A nanobody against a DUF2218 protein, change by change

The starting design is a nanobody that lies against a mostly helical face of its target, a DUF2218 domain-containing protein from Rhizobiaceae. Every structure here is a prediction, and every outcome comes from comparing computed interfaces, with nothing measured.

Target: MYKHIAEAFVAVAHAQRVTENICARVQDFCQSTVSVDPDRLLDFGDGRVIIRPVDEGLLVHVSAEHLVIFYGIRALLEGSLIKYLPRAEGAIEWLPADRAPFRAINRHVADDGAGKAKCP

Starting nanobody: EVQLVESGGGQVETGGSLRLSCQASGSLSSILYTAWFRQRPGKEREFVATIVIKFGYATYGSSVKGRFTISRDNAKSTVYLQMNSLKPEDTAVYYCYALQRNSHSWGQGTQVTVSS

Predicted complex (target, then binder):
């Protein structure tokens, strides 16, 4: 069971093409890769990446059994993605997550700025 | 399996600098990424820095960002950790790590002691 889990949203144009390019750039590090529409799953053995292209970018889920694998996979993804990001602000913001992919990140990304609604 | 030999540890005063080296027993091109971790007294091993060899991309733990720099020299098959503005809290055993496609390697560790 993977102990270390984080998610990110990465704003990029042409998310599906970018996903294919990333998978090609990192596949040598993977034990296997699988498409489960709309997701791409990258299996590293002791870690896993799930990439979901959406209209405005990529949702990325990283999980790993060991801390060294977790930070290594995150750095690998960041390095493969950096050329698609705005130059000065290319850092990917990783958020803590749970085992259910994209539940935590969707709440964080969709939130605010949008609107705190409300009140009585 | 690659063997890793750390060097460059030692004792230094607060505010000082040290440069750690991690020499790999083969070309760095066979290594996917390397990392430095440290174990402070009474603490678990924690992430310090990593560099992805293929991309030259480096990331840092928040407690060292801005003070430490990881780099590599492919010709010497060596990864470096430049540690500046050292604090007593940086006192730890520092370990080099490397991932190859199907194997992991850790170095034996090198002690860094920062005195006040």
């Amino acid at each position: 069971m993977y102990k270390h889990i984080a998610e990110a949203f990465v704003a990029v144009a042409h998310a599906q093409r970018v996903t294919e390019n990333i998978c090609a750039r990192v596949q040598d590090f993977c034990q296997s890769t699988v498409s489960v529409d709309p997701d791409r799953l990258l299996d590293f053995g002791d870690g896993r990446v799930i990439i979901r292209p959406v209209d405005e970018g990529l949702l990325v889920h990283v999980s790993a059994e060991h801390l060294v694998i977790f930070y290594g996979i995150r750095a690998l993804l960041e390095g493969s993605l950096i050329k698609y990001l705005p130059r000065a602000e290319g850092a990917i913001e990783w958020l803590p997550a749970d085992r259910a992919p994209f539940r935590a990140i969707n709440r964080h990304v969709a939130d605010d700025g949008a609107g705190k609604a409300k009140c009585p | 399996e690659v063997q890793l030999v750390e060097s460059g540890g030692g004792q230094v005063e607060t505010g000082g600098s040290l440069r750690l080296s991690c020499q790999a027993s083969g070309s760095l091109s066979s290594i996917l990424y390397t990392a430095w971790f440290r174990q402070r007294p009474g603490k678990e091993r924690e992430f310090v820095a990593t560099i992805v060899i293929k991309f030259g991309y480096a990331t840092y733990g928040s407690s060292v960002k801005g003070r430490f720099t990881i780099s590599r020299d492919n010709a010497k098959s060596t990864v470096y950790l430049q540690m500046n503005s050292l604090k007593p809290e940086d006192t730890a055993v520092y370990y080099c790590y490397a991932l190859q496609r199907n194997s992991h390697s850790w170095g034996q560790g090198t002690q860094v002691t920062v005195s006040s």

Numbering runs sequentially along each chain, not by an antibody scheme. The binder's CDR1 residues L32 and Y33 meet target F29, V68 and G72. In CDR2, V52, K54, F55 and Y57 cover target R25, F29 and much of the helix from A75 to S80. CDR3 reaches target D28 and V68, and framework F37 and F47 rest against target L67, V68 and Y71. Each step changes the binder and is compared with the reference, the best design so far.

Problem: What happens with Y33H in CDR1 and F55S in CDR2?

Solution: The pair scores far below the reference. Y33 hydrogen-bonds to the backbone of target V68, and F55 lies against target R25, L76, G79 and S80. The variant has no reliable placement, so lost nonpolar surface is only a plausible cause.

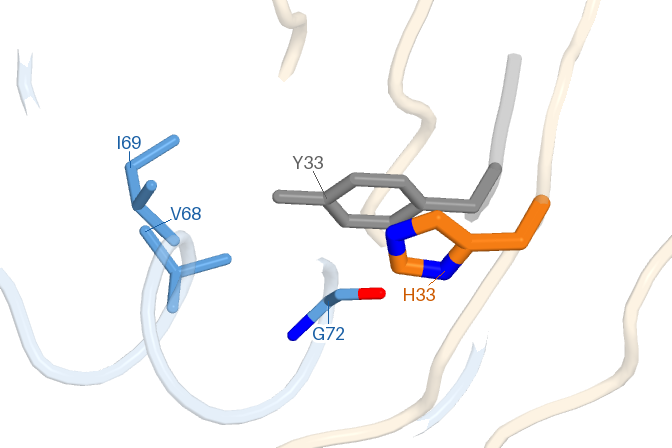
Y33H beside target V68, I69 and G72, with the old side chain gray, the new one orange and target residues blue. Only one of the repeated predictions is pictured each time, with dashes for its possible hydrogen bonds; some don't hold up in repeat predictions, and the text doesn't count them.

Problem: How do Y57K in CDR2 and H104N in CDR3 fare?

Solution: Predicted binding is much weaker, and the pose is uncertain. Y57 covers target A75, E78, G79 and I82 and hydrogen-bonds to E78, while H104 has no stable partner. That makes the tyrosine the likelier loss.

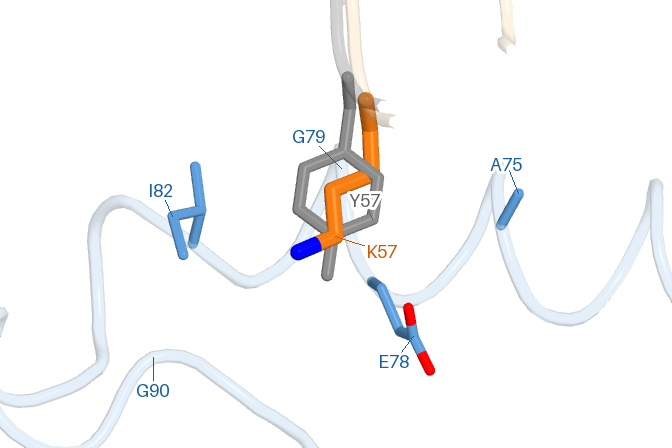
Y57K with target A75, E78, G79 and I82.

Problem: What about T50R and F55H, both in CDR2?

Solution: This design also scores far below the reference, without a trustworthy pose. T50 only grazes target Y71 and A75. Arginine may crowd that spot, or histidine may suit target L76 less well than phenylalanine does.

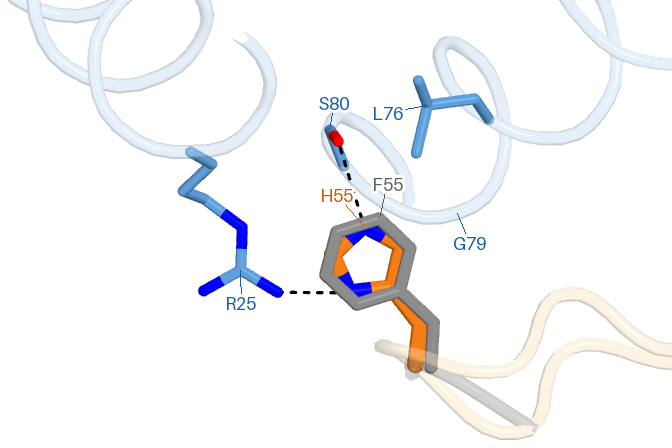
F55H with target R25, L76, G79 and S80.

Problem: Take Y33I with K54E. Which way does it go?

Solution: It is predicted to bind more weakly. I33 keeps target G72 but cannot hydrogen-bond to V68. E54 loses lysine's bond to the target R25 backbone and only skims R25 and F29. Either loss could outweigh binder L32's new contact with target L76.

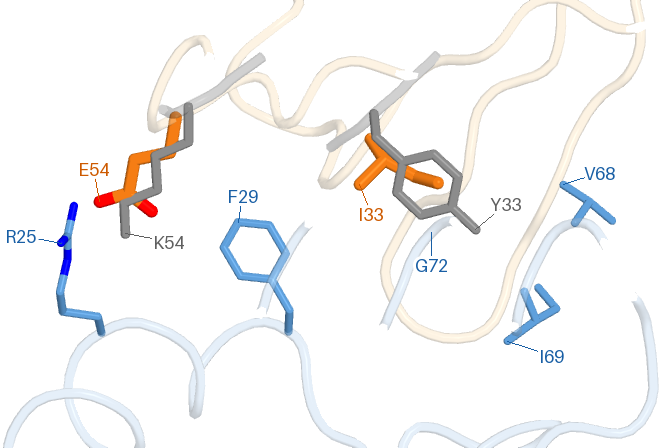
Y33I and K54E with target R25, F29, V68 and G72.

Problem: What does Y57Q do alone?

Solution: It scores far below the reference. Glutamine still reaches target G79 and I82, but loses A75 and the hydrogen bond to E78. A flexible amide seems a poor substitute for a ring lying along a helix.

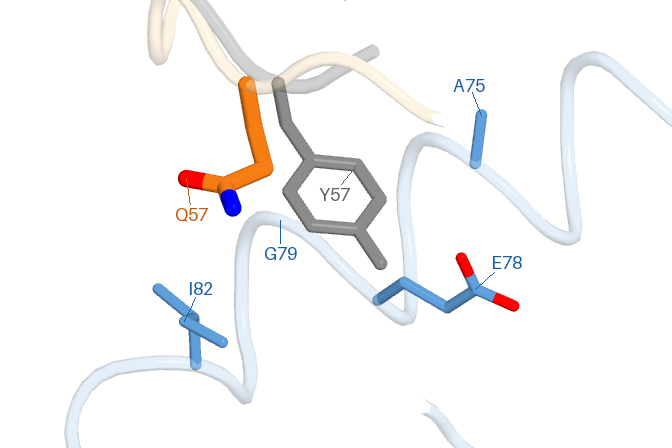
Y57Q with target A75, E78, G79 and I82.

Problem: And V52N with Y57G, both in CDR2?

Solution: Predicted binding weakens sharply, and no dependable pose emerges. Valine's nonpolar contact with target A75 and L76 suits that patch, whereas asparagine is polar, and glycine removes the tyrosine side chain entirely. Either could be responsible.

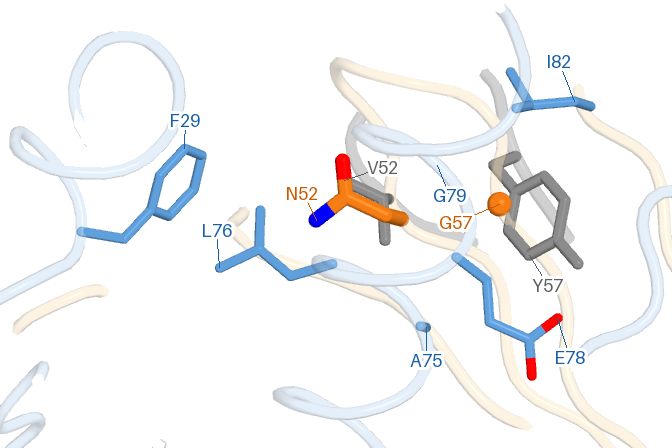
Y57G and V52N with target A75, L76, E78 and G79.

Problem: What follows from R101H in CDR3?

Solution: It scores above the reference and replaces it. Arginine's hydrogen bond to the target D28 backbone gives way to a faint contact, but binder K54 now forms a salt bridge with D28, and Y33 and V52 reach target F29. K54 loses its bond to R25, and F55 leaves G79 and S80. The gain probably comes from this resettling.

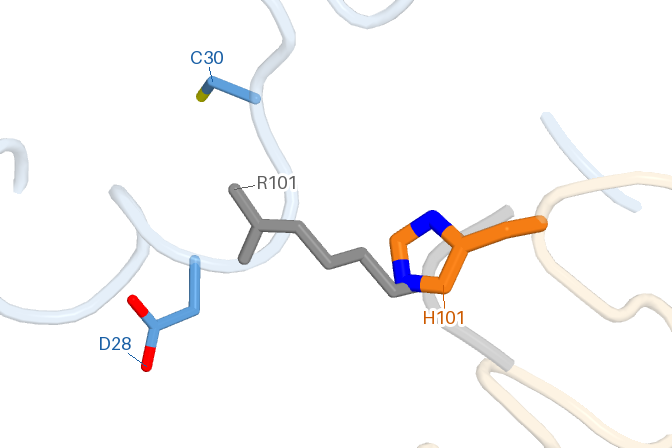
R101H with target D28 and C30.

Problem: With H101 in place, how do T59H in CDR2 and Y97F in CDR3 compare?

Solution: They score far below the reference. H59 keeps threonine's hydrogen bond to target E78 but loses A75, which binder Y57 picks up. F97 touches target V68 as tyrosine does. These small shifts do not explain so large a drop.

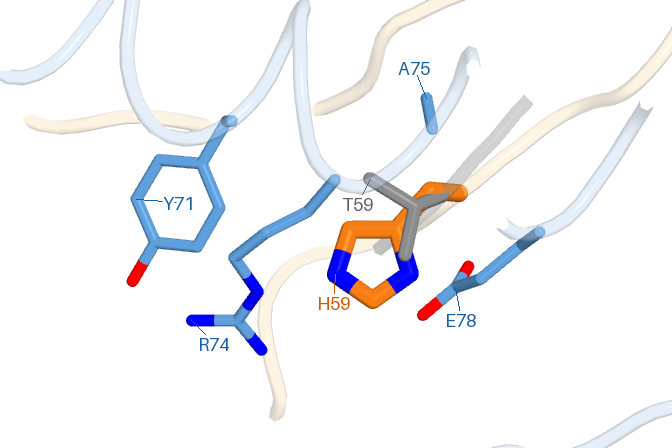
T59H with target Y71, R74, A75 and E78.

Problem: What of Y57G with L99N in CDR3?

Solution: The design is predicted to bind much more weakly. In the current reference, Y57 hydrogen-bonds to target R25 and covers L76, G79 and S80; glycine merely brushes A75 and G79. N99 nearly loses leucine's contact with target I69. The K54 salt bridge and Y33's contact with F29 also vanish, suggesting wider loosening.

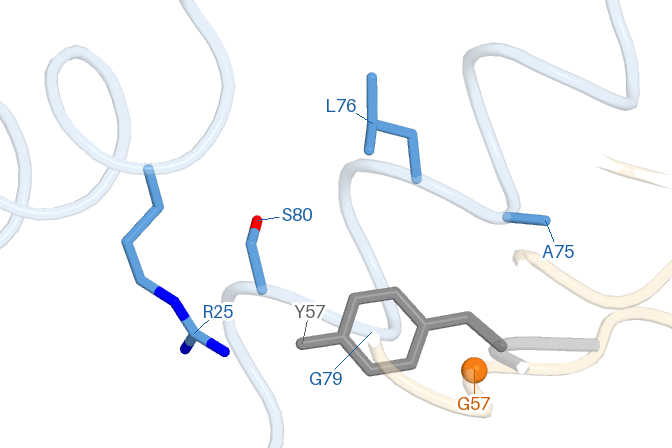
Y57G with target R25, A75, L76, G79 and S80.

Problem: How does F55W fare alongside Y97E?

Solution: The pair scores above the reference, and both changes carry forward. W55 keeps target R25, F29 and L76, E97 keeps V68, and binder H104 gains target H66. A broader ring may cover its patch better, but neither change can be credited alone.

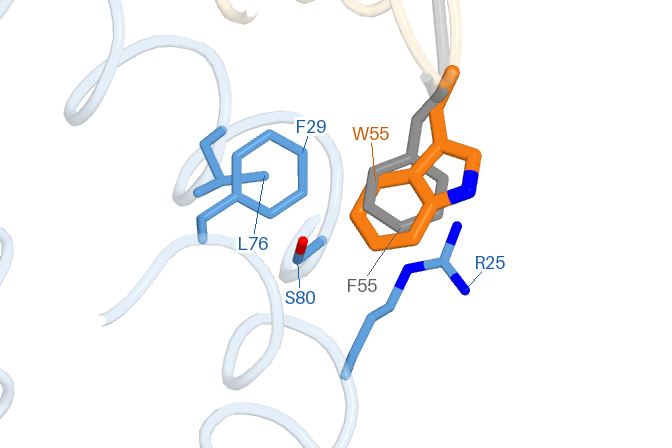
F55W with target R25, F29, L76 and S80.

Problem: What does Y57L do on this background?

Solution: It is predicted to bind more weakly. Leucine loses the hydrogen bond to target R25 and only grazes A75 and G79, although binder Y33 gains target L76. Being nonpolar is apparently not enough at 57.

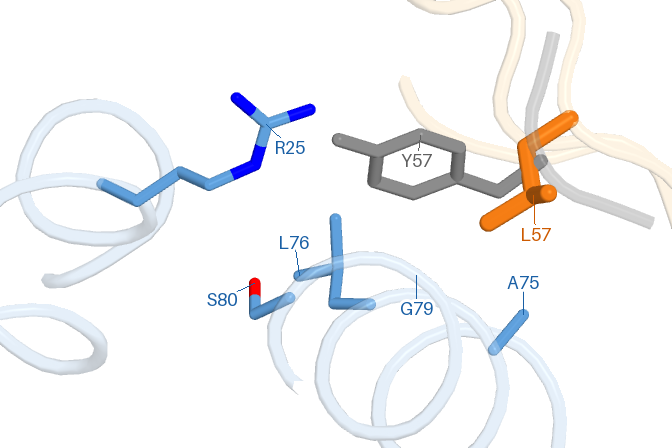
Y57L with target R25, A75, L76, G79 and S80.

Problem: What happens with Y33W and W55Y?

Solution: This design is predicted to bind more tightly and becomes the reference. W33 keeps target F29 and G72, adds F44, I69 and I73, and restores the hydrogen bond to the V68 backbone. Y55 keeps its neighbours and bonds to the target R25 backbone. Binder H104 gains V68 while T50 loses Y71. Filling a nonpolar hollow and pairing backbone atoms could both contribute.

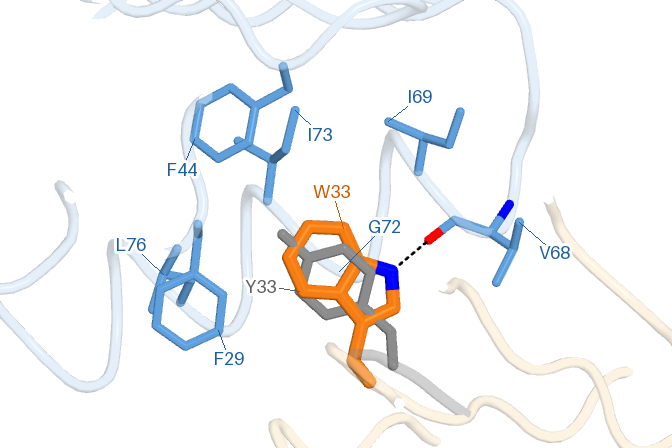
Y33W with target F29, F44, V68, I69, G72 and I73.

Problem: Where does L32M in CDR1 land when paired with Y57L?

Solution: It scores far below the reference. M32 touches target F29 as leucine does, while L57 keeps only G79 and loses the bond to R25. The visible damage is at 57, though methionine may add to it.

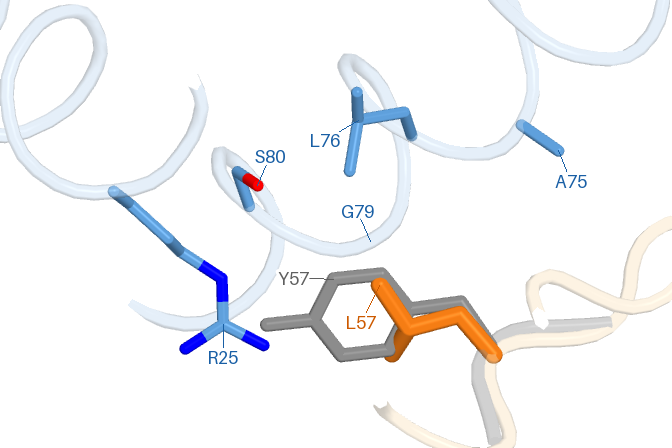
Y57L with target R25, A75, L76, G79 and S80.

Problem: And W33N with Y57L?

Solution: Predicted binding is weaker. N33 preserves the bond to the target V68 backbone but gives up F29, F44, I69 and I73, and L57 loses R25 and S80. New contacts from binder L32, T50 and L99 apparently fail to compensate.

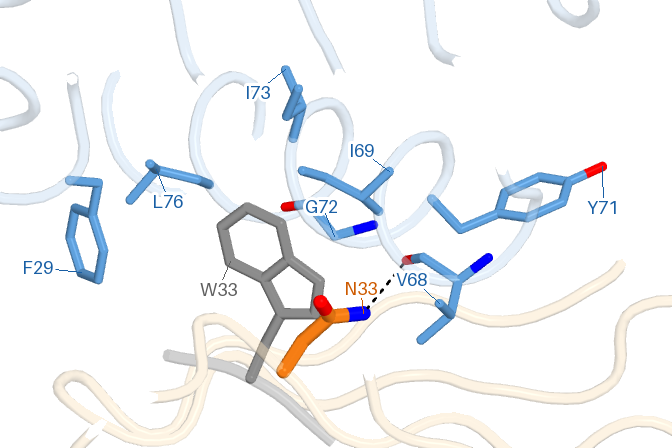
W33N with target F29, V68, I69, G72 and I73.

Problem: What does Y57M do alone?

Solution: It scores below the reference. Methionine retains target L76, G79 and S80 but loses the hydrogen bond to R25, which suggests that tyrosine's hydroxyl, and perhaps its rigidity, matters.

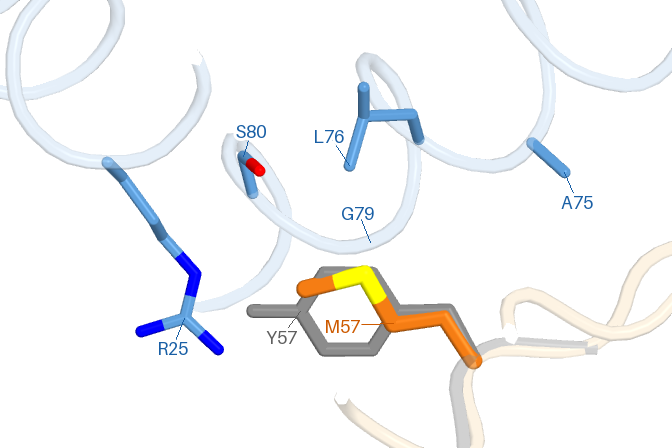
Y57M with target R25, A75, L76, G79 and S80.

Problem: What about L99W in CDR3?

Solution: It scores about level with the reference, which stays. Both side chains touch target I69, and the extra bulk finds no new partner.

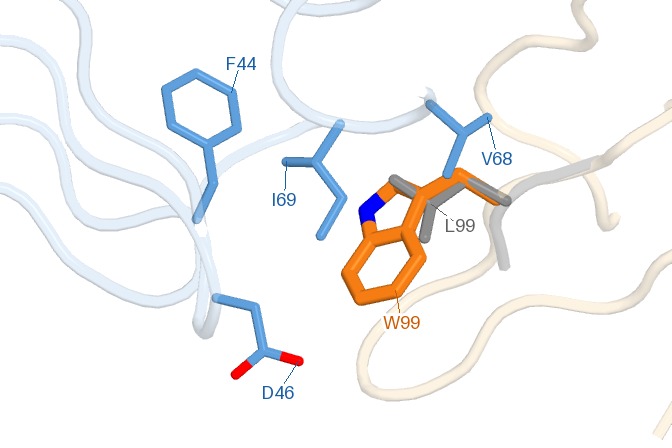
L99W with target F44, D46, V68 and I69.

The best design overall carries Y33W, F55Y, Y97E and R101H. It scores far above the start, with a confidently predicted interface in which H101 hydrogen-bonds to the target D28 backbone and touches F29.

Final nanobody: EVQLVESGGGQVETGGSLRLSCQASGSLSSILWTAWFRQRPGKEREFVATIVIKYGYATYGSSVKGRFTISRDNAKSTVYLQMNSLKPEDTAVYYCEALQHNSHSWGQGTQVTVSS

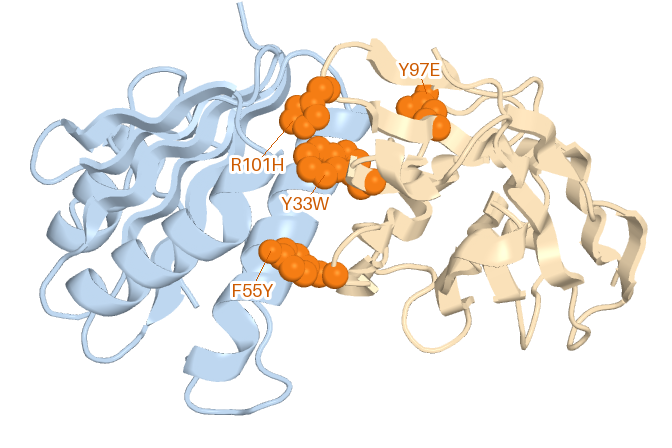
The final complex, target pale blue and binder pale orange, with side chains that differ from the start as orange spheres.

The predictions favor large aromatic side chains at three binder positions. At 33 they favor tryptophan, lying among target F29, F44, I69, G72 and I73 and bonding to the V68 backbone. At 55 they favor tyrosine against R25, F29 and L76, though tryptophan also serves. At 57 they favor tyrosine, which covers L76, G79 and S80 and bonds to R25; every design replacing it scores lower.

Around these, the favored design has H101 and K54 near target D28, with nonpolar L32, V52, F37 and F47 against the helices. Position 97 accepts glutamate, and 99 takes leucine or tryptophan. Beyond keeping Y57, the predictions argue against smaller side chains at 33 and 55 and an acid at 54, although those were tried only in pairs.